# Shaping a nanobody against a Bacteroidota nuclear pore complex subunit

A phenylalanine, flanked by lysines along one helix, marks the site considered here. The target is a Bacteroidota protein annotated as a nuclear pore complex subunit, and the binder is a 113-residue nanobody.

Target sequence: MKELKIESTPRTPFLHFDPNTGRLEMKGRSTPDNALGFFKKLFEWLAEYKLYPNKETALHIQLEYFNTSSSKCLFDIFKTLIELNGEKSKVSVVWYYNGEDDDMKETGDDYKSMINLPFTMVNTAEE

Starting nanobody: QVQLQESGGGLVQAGGSLRLSCAASGNSFYLYFMGWYRQAPGKEREFVAAIELRGRTDYADSVKGRFTISRDNAKNTVYLQMNSLKPEDTAVYYCASGGGDYWGQGTQVTVSS

Modelled complex:
């Protein structure tokens, strides 16, 4: 299958999902007026990817901000990854946050505590 | 696995108020998003309100300003305060977790004119 690559806009993040490496990347800001419309291609891609995934899958999330509707889409992405994790693919998450951004850190910590996957927190201010 | 139990439905006159409760238990990931949906006879189930773990909320336009969703994380309970009720609000109200992965049995709300 082909990679999914979508350039960022002022309201939508950069997406790069590569099936050959298993690296799934989301970066930027997510404040679309229609989050379901923007994320539809991502979920369609994931549905196909789950049939024949890479043996290792890693989600890299570096969001500066996301609105409420994007938050639901992020939850659904994590749900898909939890379902994917198993014998066909070993799944992990890397959550990047700016150390001065308490909200993004707290959100990452919440998901880390709730998701039974390897989940690494990375403070970008220490790079 | 998540279990959801609604309560608080009933018959009320137009302009009145009701408070629905949903007691939740099970896998904490699916309790991150909790919400209320409703289904009137002959209609599709529709979104009413949702709340995230840390309290961020979202509402359908038809209920904004009249309904308030809240949660008590210590009790794993979600509430829907429904004020200024209209006959159009008559429906079975369902508690849902994970944005629709788990559902309660529903509680009937009937608003008489």
């Amino acid at each position: 299958m082909k990679e999914l690559k979508i350039e960022s806009t002022p309201r939508t993040p950069f997406l790069h999902f590569d099936p050959n490496t298993g690296r799934l990347e989301m970066k930027g800001r997510s404040t679309p007026d229609n989050a379901l419309g923007f994320f539809k291609k991502l979920f369609e891609w994931l549905a196909e990817y789950k049939l024949y995934p890479n043996k290792e899958t890693a989600l890299h999330i570096q969001l500066e901000y996301f609105n409420t509707s994007s938050s639901k889409c992020l939850f659904d992405i994590f749900k898909t990854l939890i379902e994917l994790n198993g014998e066909k693919s070993k799944v992990s998450v890397v959550w990047y946050y700016n150390g001065e951004d308490d909200d993004m850190k707290e959100t990452g910590d919440d998901y880390k505590s709730m998701i039974n996957l390897p989940f690494t927190m990375v403070n970008t201010a220490e790079e | 696995q998540v279990q959801l139990q609604e309560s608080g439905g009933g018959l009320v006159q137009a302009g009145g108020s009701l408070r629905l409760s949903c007691a939740a238990s099970g896998n904490s990931f699916y309790l991150y998003f909790m919400g209320w949906y409703r289904q009137a006879p002959g209609k599709e189930r529709e979104f009413v309100a949702a709340i995230e773990l840390r309290g961020r909320t979202d509402y359908a336009d038809s209920v904004k300003g009249r309904f308030t969703i809240s949660r008590d994380n210590a009790k794993n309970t979600v509430y829907l305060q429904m004020n200024s009720l209209k006959p159009e609000d008559t429906a079975v109200y369902y508690c849902a977790s994970g944005g629709g992965d788990y559902w309660g049995q529903g509680t009937q709300v009937t608003v008489s004119s």

Every structure and outcome below comes from computation, with nothing measured. Each round mutates the template, meaning the best design so far, and is judged against it. Mutated residues belong to the binder, and the residues they touch belong to the target. Numbering runs sequentially along each chain, without an antibody scheme.

## Round 1: F29L + D101G

Phe29 in CDR1 packs against Phe75, Phe78, Lys79, Ile82, Tyr111, Met114 and Ile115, while Asp101 in CDR3 forms a salt bridge with Lys79. What happens when both shrink?

Prediction: Affinity drops sharply, and no reliable pose emerges. Lost packing, lost charge pairing or both could be responsible.

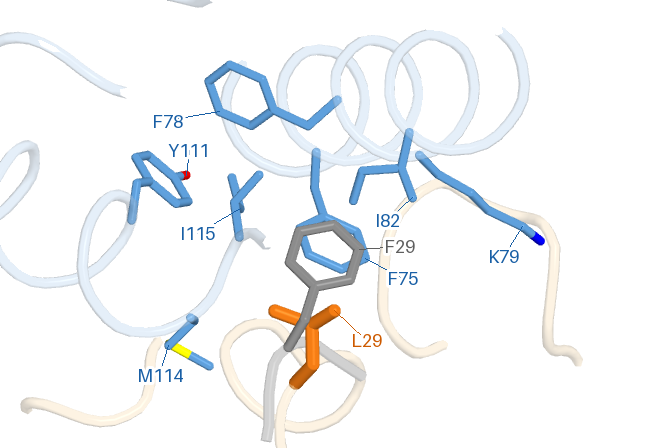
F29L near target Phe75, Phe78 and Ile82, with old side chains gray, new ones orange and target residues blue throughout. Here and below, any dashes link polar atoms that lie close in one sampled model; the text counts only contacts that most of the models share.

## Round 2: F29I + D58G

Can isoleucine fill Phe29's hydrophobic patch while CDR2's Asp58, which grazes Thr68, becomes glycine?

Prediction: Binding is far less likely, by the model, which cannot place the nanobody. Isoleucine may cover the patch poorly, though glycine could also loosen CDR2.

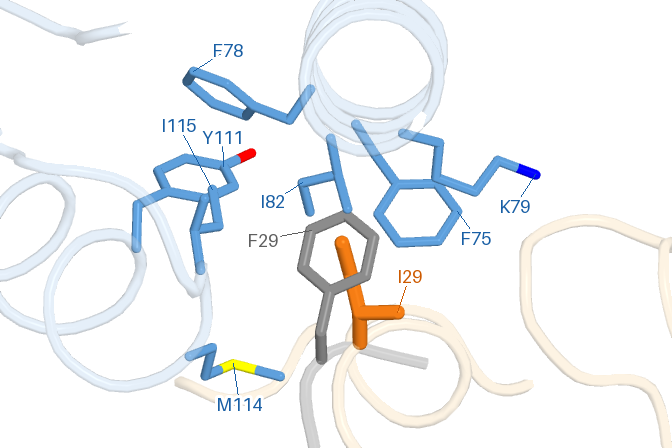
F29I beside target Phe75, Phe78 and Ile82.

## Round 3: E52Y + G99D

Glu52 in CDR2 hydrogen-bonds to Ser71, and Gly99 in CDR3 brushes Lys72. How do a ring and a new acid fare?

Prediction: The pair is expected to hurt badly, leaving no dependable pose. Tyrosine may crowd the interface, or aspartate may sit poorly despite the nearby lysine.

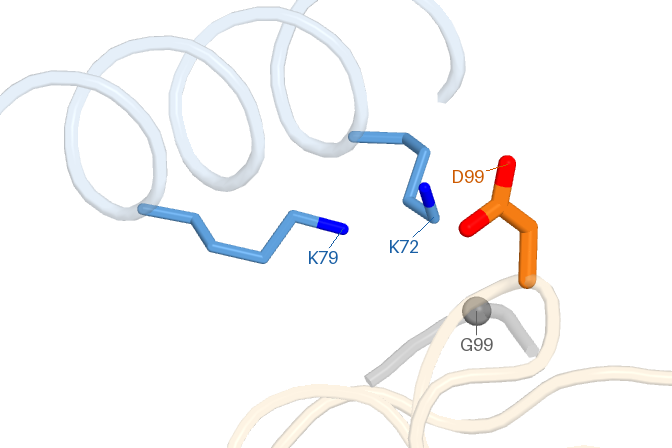
G99D overlaid on the earlier pose, with target Lys72 and Lys79.

## Round 4: R56D + G99L

Arg56 in CDR2 hydrogen-bonds to Thr68 and the Phe66 backbone. What if its charge reverses while Gly99, at the edge of Lys72, becomes leucine?

Prediction: Affinity increases, and this becomes the template. Asp56 only skims Thr68, but Leu99 packs on Lys72 and Phe75, and binder Asp58 gains a salt bridge to Lys72. The added packing and charge pairing plausibly outweigh the lost hydrogen bonds.

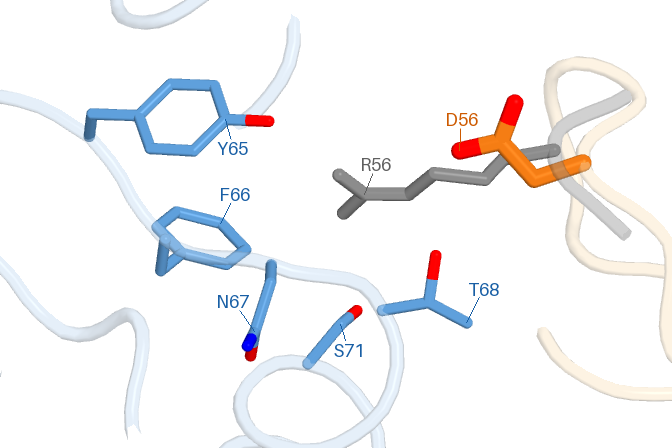
R56D near target Phe66, Asn67 and Thr68.

## Round 5: Y30F + D101V

CDR1's Tyr30 rests on Lys79, Asp101's salt-bridge partner. Do less polar replacements suit this lysine?

Prediction: The model finds binding much less likely and offers no trustworthy pose. Valine cannot pair with the charge, a likely cost, although the missing hydroxyl may contribute.

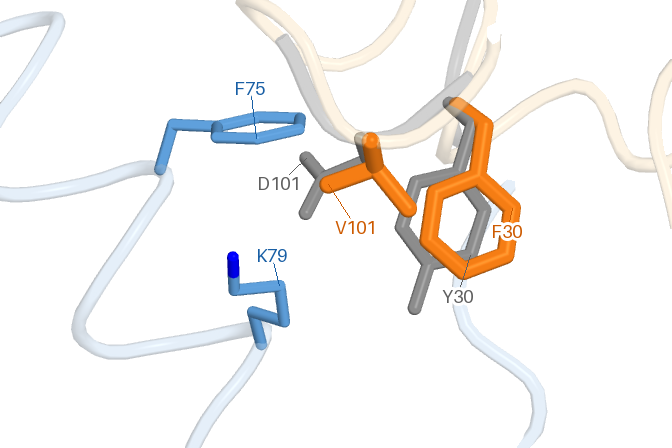
Y30F + D101V overlaid on the earlier pose, with target Phe75 and Lys79.

## Round 6: F29S + Y32S

Phe29 and its CDR1 neighbor Tyr32 both touch Phe75, Tyr111 and Met114. Can serines stand in?

Prediction: Affinity falls steeply, with no settled pose. Small polar side chains probably leave this hydrophobic surface uncovered.

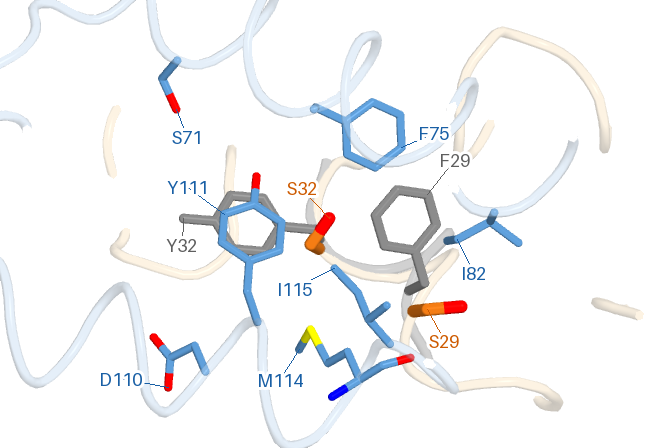
F29S + Y32S overlaid on the earlier pose, with target Phe75, Tyr111 and Met114.

## Round 7: F33Y + D101Q

Phe33 in CDR1 lies against Ser71, Lys72 and Phe75. What follows if it gains a hydroxyl and Asp101 meets Lys79 as a neutral amide?

Prediction: A large loss is expected, and the pose becomes uncertain. Glutamine cannot keep the salt bridge, so tyrosine need not be the cause.

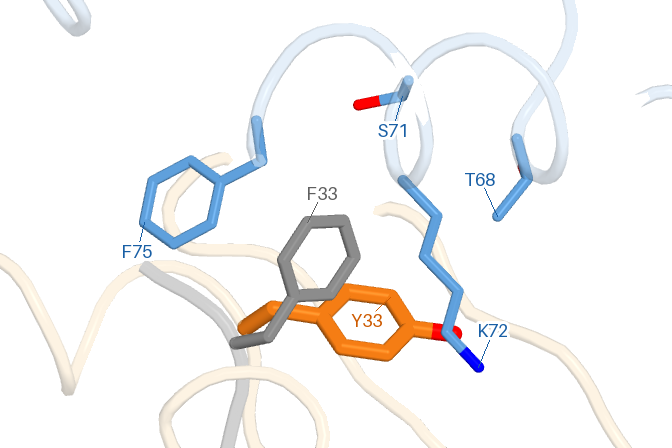
F33Y beside target Ser71, Lys72 and Phe75.

## Round 8: S28D + F33D

Ser28 in CDR1 grazes Met114, and Phe33 sits by Lys72 and Phe75. Are acids welcome here?

Prediction: By the model, this variant is far less likely to bind and lacks a credible pose. Attraction to Lys72 presumably cannot replace the ring's packing.

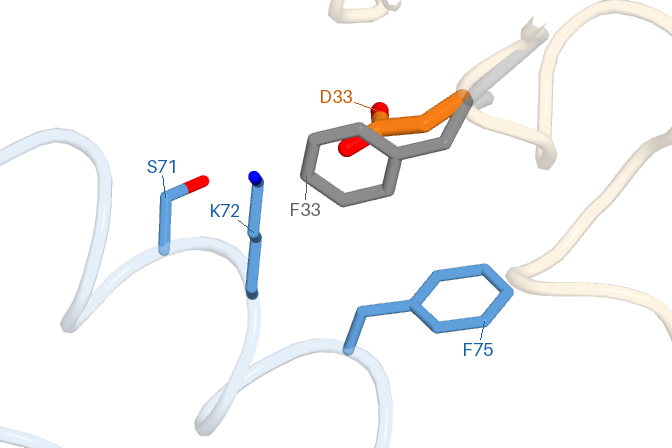
F33D overlaid on the earlier pose, with target Ser71, Lys72 and Phe75.

## Round 9: F29G + L99N

Phe29 and Leu99 both contact Phe75. What do glycine and asparagine do in their places?

Prediction: Affinity decreases greatly, and no convincing complex forms. Both mutations remove hydrophobic bulk around Phe75, which may explain it.

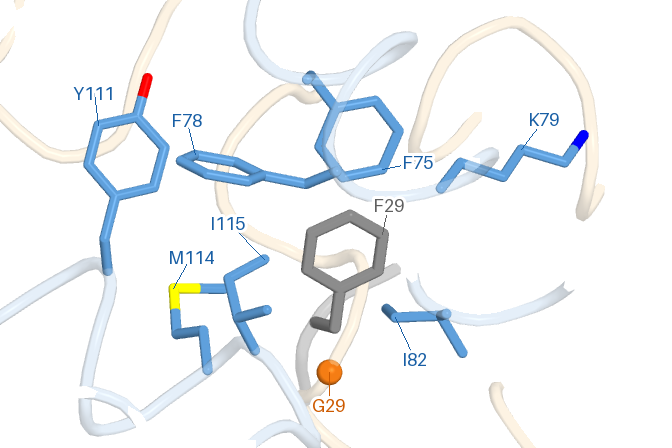
F29G near target Phe75, Phe78 and Ile82.

## Round 10: S28R + F33W

Ser28 hardly reaches Met114, while Phe33 covers Ser71, Lys72 and Phe75. Is there room for larger residues?

Prediction: The pair is expected to help and is carried forward. Arg28 packs on Met114, and Trp33 keeps the old ring's partners. Binder Asp56 now hydrogen-bonds to Thr68, and binder Asp58 packs on Lys72. A snugger fit seems likely, though neither mutation can be credited alone.

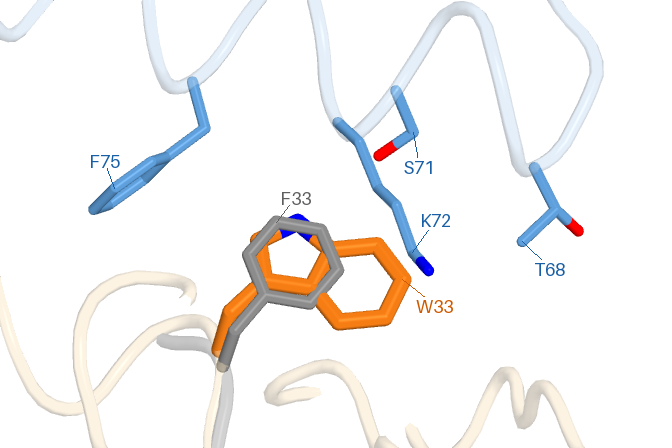
F33W beside target Thr68, Ser71, Lys72 and Phe75.

## Round 11: F29L + Y30F

Phe29 spans the hydrophobic patch, and Tyr30 leans on Lys79. What do these conservative swaps do together?

Prediction: Affinity decreases, although a pose survives. Phe30 still touches Lys79, but Leu29 keeps only Phe75 and Tyr111, suggesting that leucine covers too little.

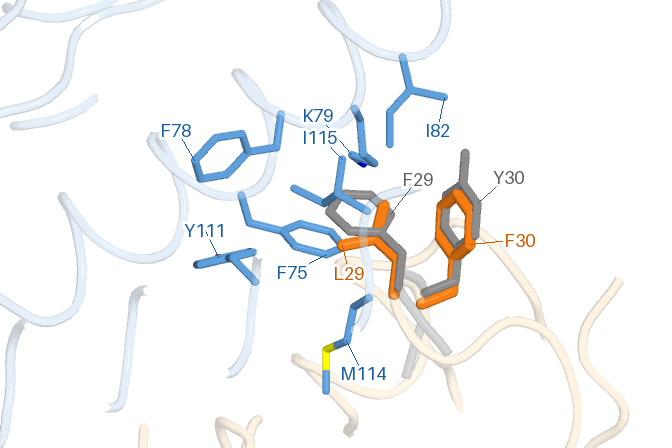
F29L + Y30F with target Phe75, Lys79 and Tyr111.

## Round 12: R54N + D101L

Arg54 in CDR2 forms salt bridges with Glu106 and Asp110, as Asp101 does with Lys79. Can both go neutral?

Prediction: This is expected to hurt severely, with no reliable placement. Removing charge pairs from two separate loops is a plausible cause.

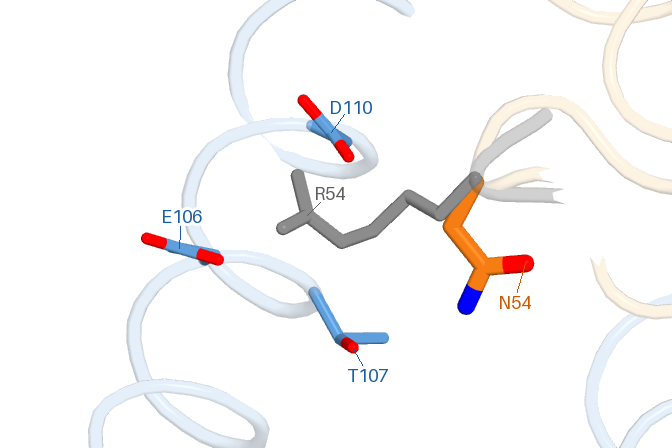
R54N overlaid on the earlier pose, with target Glu106, Thr107 and Asp110.

## Round 13: Y30S + D56R

Tyr30 packs on Lys79, and Asp56 hydrogen-bonds to Thr68. What if the first shrinks and the second reverts to arginine?

Prediction: The model rates binding less likely. Ser30 makes no lasting contact, Arg56 trades Thr68 for Phe66, and binder Leu53 leaves Asp110. New hydrogen bonds from binder Arg28 to Ser113 and binder Glu52 to Ser71 apparently fail to compensate.

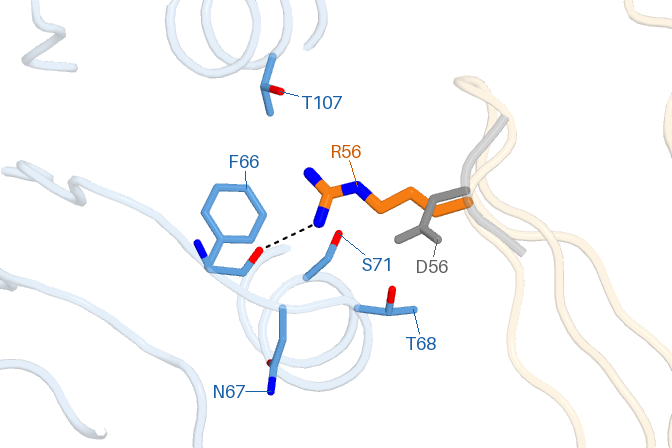
D56R near target Phe66, Asn67 and Thr68.

## Round 14: R28S + Y30R

Arg28 lies on Met114 and Tyr30 on Lys79. Can the arginine move along the loop?

Prediction: Affinity plunges, and the pose is unresolved. Earlier templates held a pose with Ser28, so repulsion between Arg30 and target Lys79 is the likelier explanation.

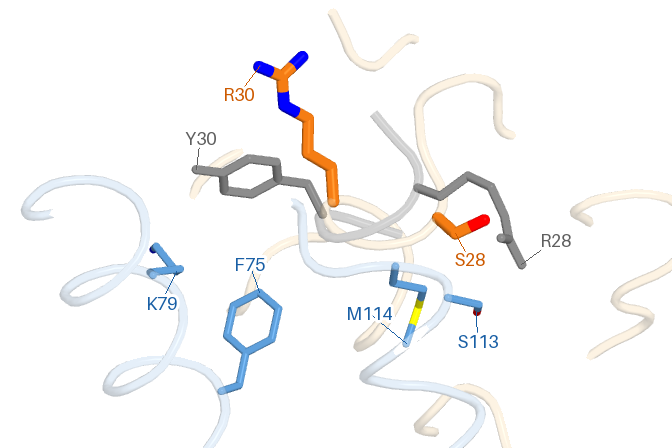
R28S + Y30R with target Phe75, Lys79, Ser113 and Met114.

## Round 15: Y30R + W33F

What if arginine replaces Tyr30 beside Lys79 while Trp33, on Ser71, Lys72 and Phe75, returns to phenylalanine?

Prediction: Binding becomes much less likely in the model, again without a firm pose. Phe33 was tolerated earlier, so suspicion falls on Arg30 once more.

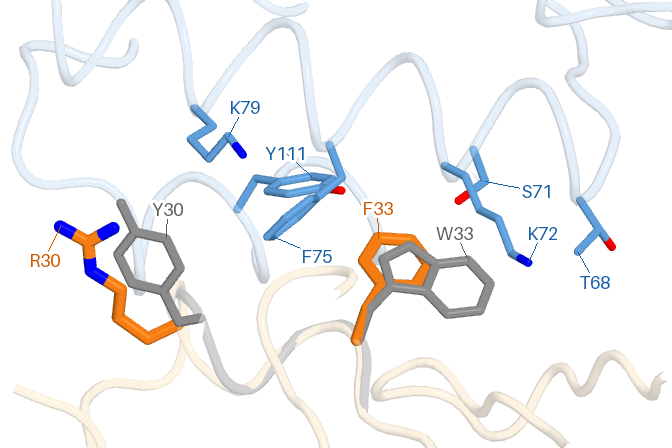
Y30R + W33F overlaid on the earlier pose, with target Lys72, Phe75 and Lys79.

## Round 16: F29W + G98L

Phe29 covers the patch around Phe75, which CDR3's Gly98 just brushes. Does more bulk fit?

Prediction: A heavy loss of affinity is expected, with no clear pose. Either residue may overfill its space, or CDR3 may need glycine's flexibility.

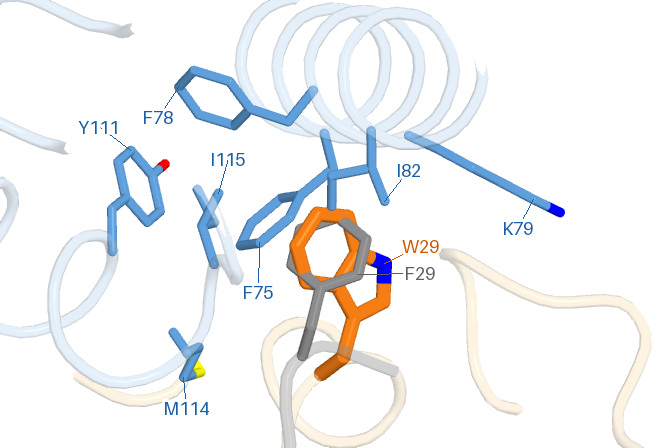
F29W beside target Phe75, Phe78 and Ile82.

## Round 17: Y32L + L53V

Tyr32 touches Phe75, Tyr111 and Met114, while Leu53 in CDR2 touches Asp110 and Met114. How do smaller hydrophobic residues fare?

Prediction: Affinity rises, giving a new template. Leu32 adds Ile115 to its partners, and Val53 packs on Tyr111 and Met114. Binder Phe29 leaves Tyr111 but gains a backbone-to-backbone hydrogen bond with Met114. Binder Tyr30 reaches Phe75 and binder Trp33 reaches Thr68, while binder Asp101 keeps its salt bridge with less packing. Trimming may let the loops settle closer.

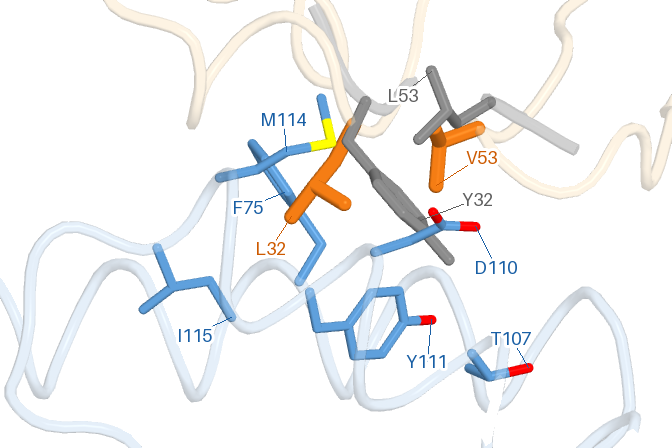
Y32L + L53V with target Phe75, Tyr111, Met114 and Ile115.

## Round 18: F29L + R54I

Phe29 still covers the patch, and Arg54 now packs on Phe66 and hydrogen-bonds to Thr107. Do aliphatic replacements suit this template?

Prediction: They are expected to hurt greatly. Leu29 loses Phe78 and Ile115, Ile54 packs on Thr107 and Asp110 without the hydrogen bond, and binder Tyr30 slips off Phe75. These losses probably outweigh new contacts from binder Glu52 to Ser71 and binder Val53 to Asp110.

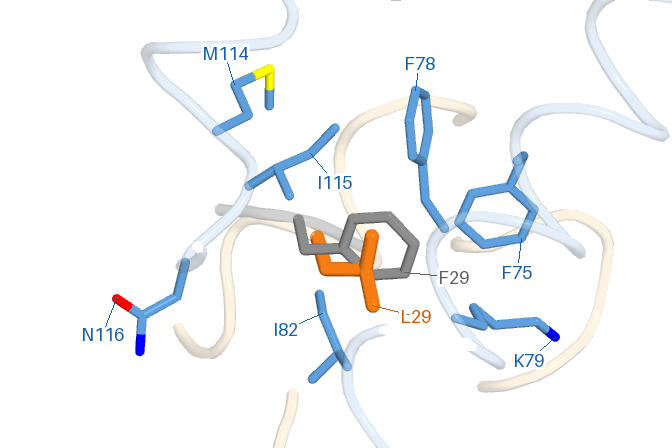
F29L near target Phe75, Phe78, Ile82 and Ile115.

## The resulting design

The best design comes from round 17 and carries S28R + Y32L + F33W + L53V + R56D + G99L. Its interface is confidently modelled, and its predicted affinity is far above the starting nanobody's.

Final nanobody: QVQLQESGGGLVQAGGSLRLSCAASGNRFYLLWMGWYRQAPGKEREFVAAIEVRGDTDYADSVKGRFTISRDNAKNTVYLQMNSLKPEDTAVYYCASGLGDYWGQGTQVTVSS

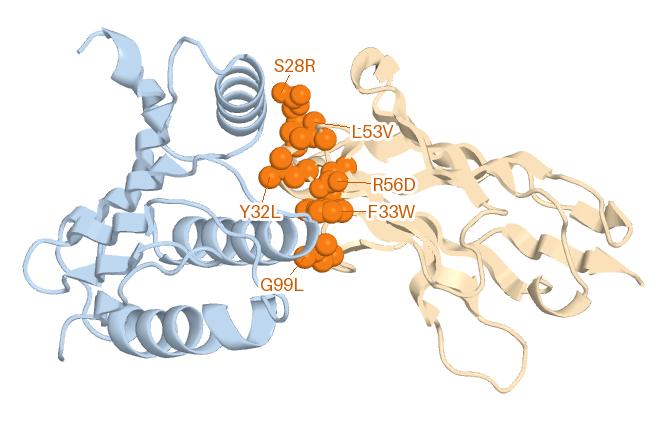
The final complex, target pale blue and binder pale orange, with side chains that differ from the start as orange spheres.

## What this target wants

The predictions favor hydrophobic cover around target Phe75, supplied by binder Phe29, Tyr30, Leu32, Trp33 and Leu99. Phenylalanine appears best at binder position 29, where it also reaches target Phe78, Ile82 and Ile115. Compact Leu32 and Val53 suit target Tyr111 and Met114, while Arg28 lies along the methionine.

Around that core, the model prefers binder Asp101 facing target Lys79, binder Asp58 facing target Lys72, binder Asp56 by target Thr68 and binder Arg54 by target Thr107.

On the binder, the predictions argue against replacing Phe29, neutralizing Asp101, putting arginine at position 30, or using small polar residues at 30, 32, 33 or 99. Because every mutation came with a partner, these single-position preferences remain inferences.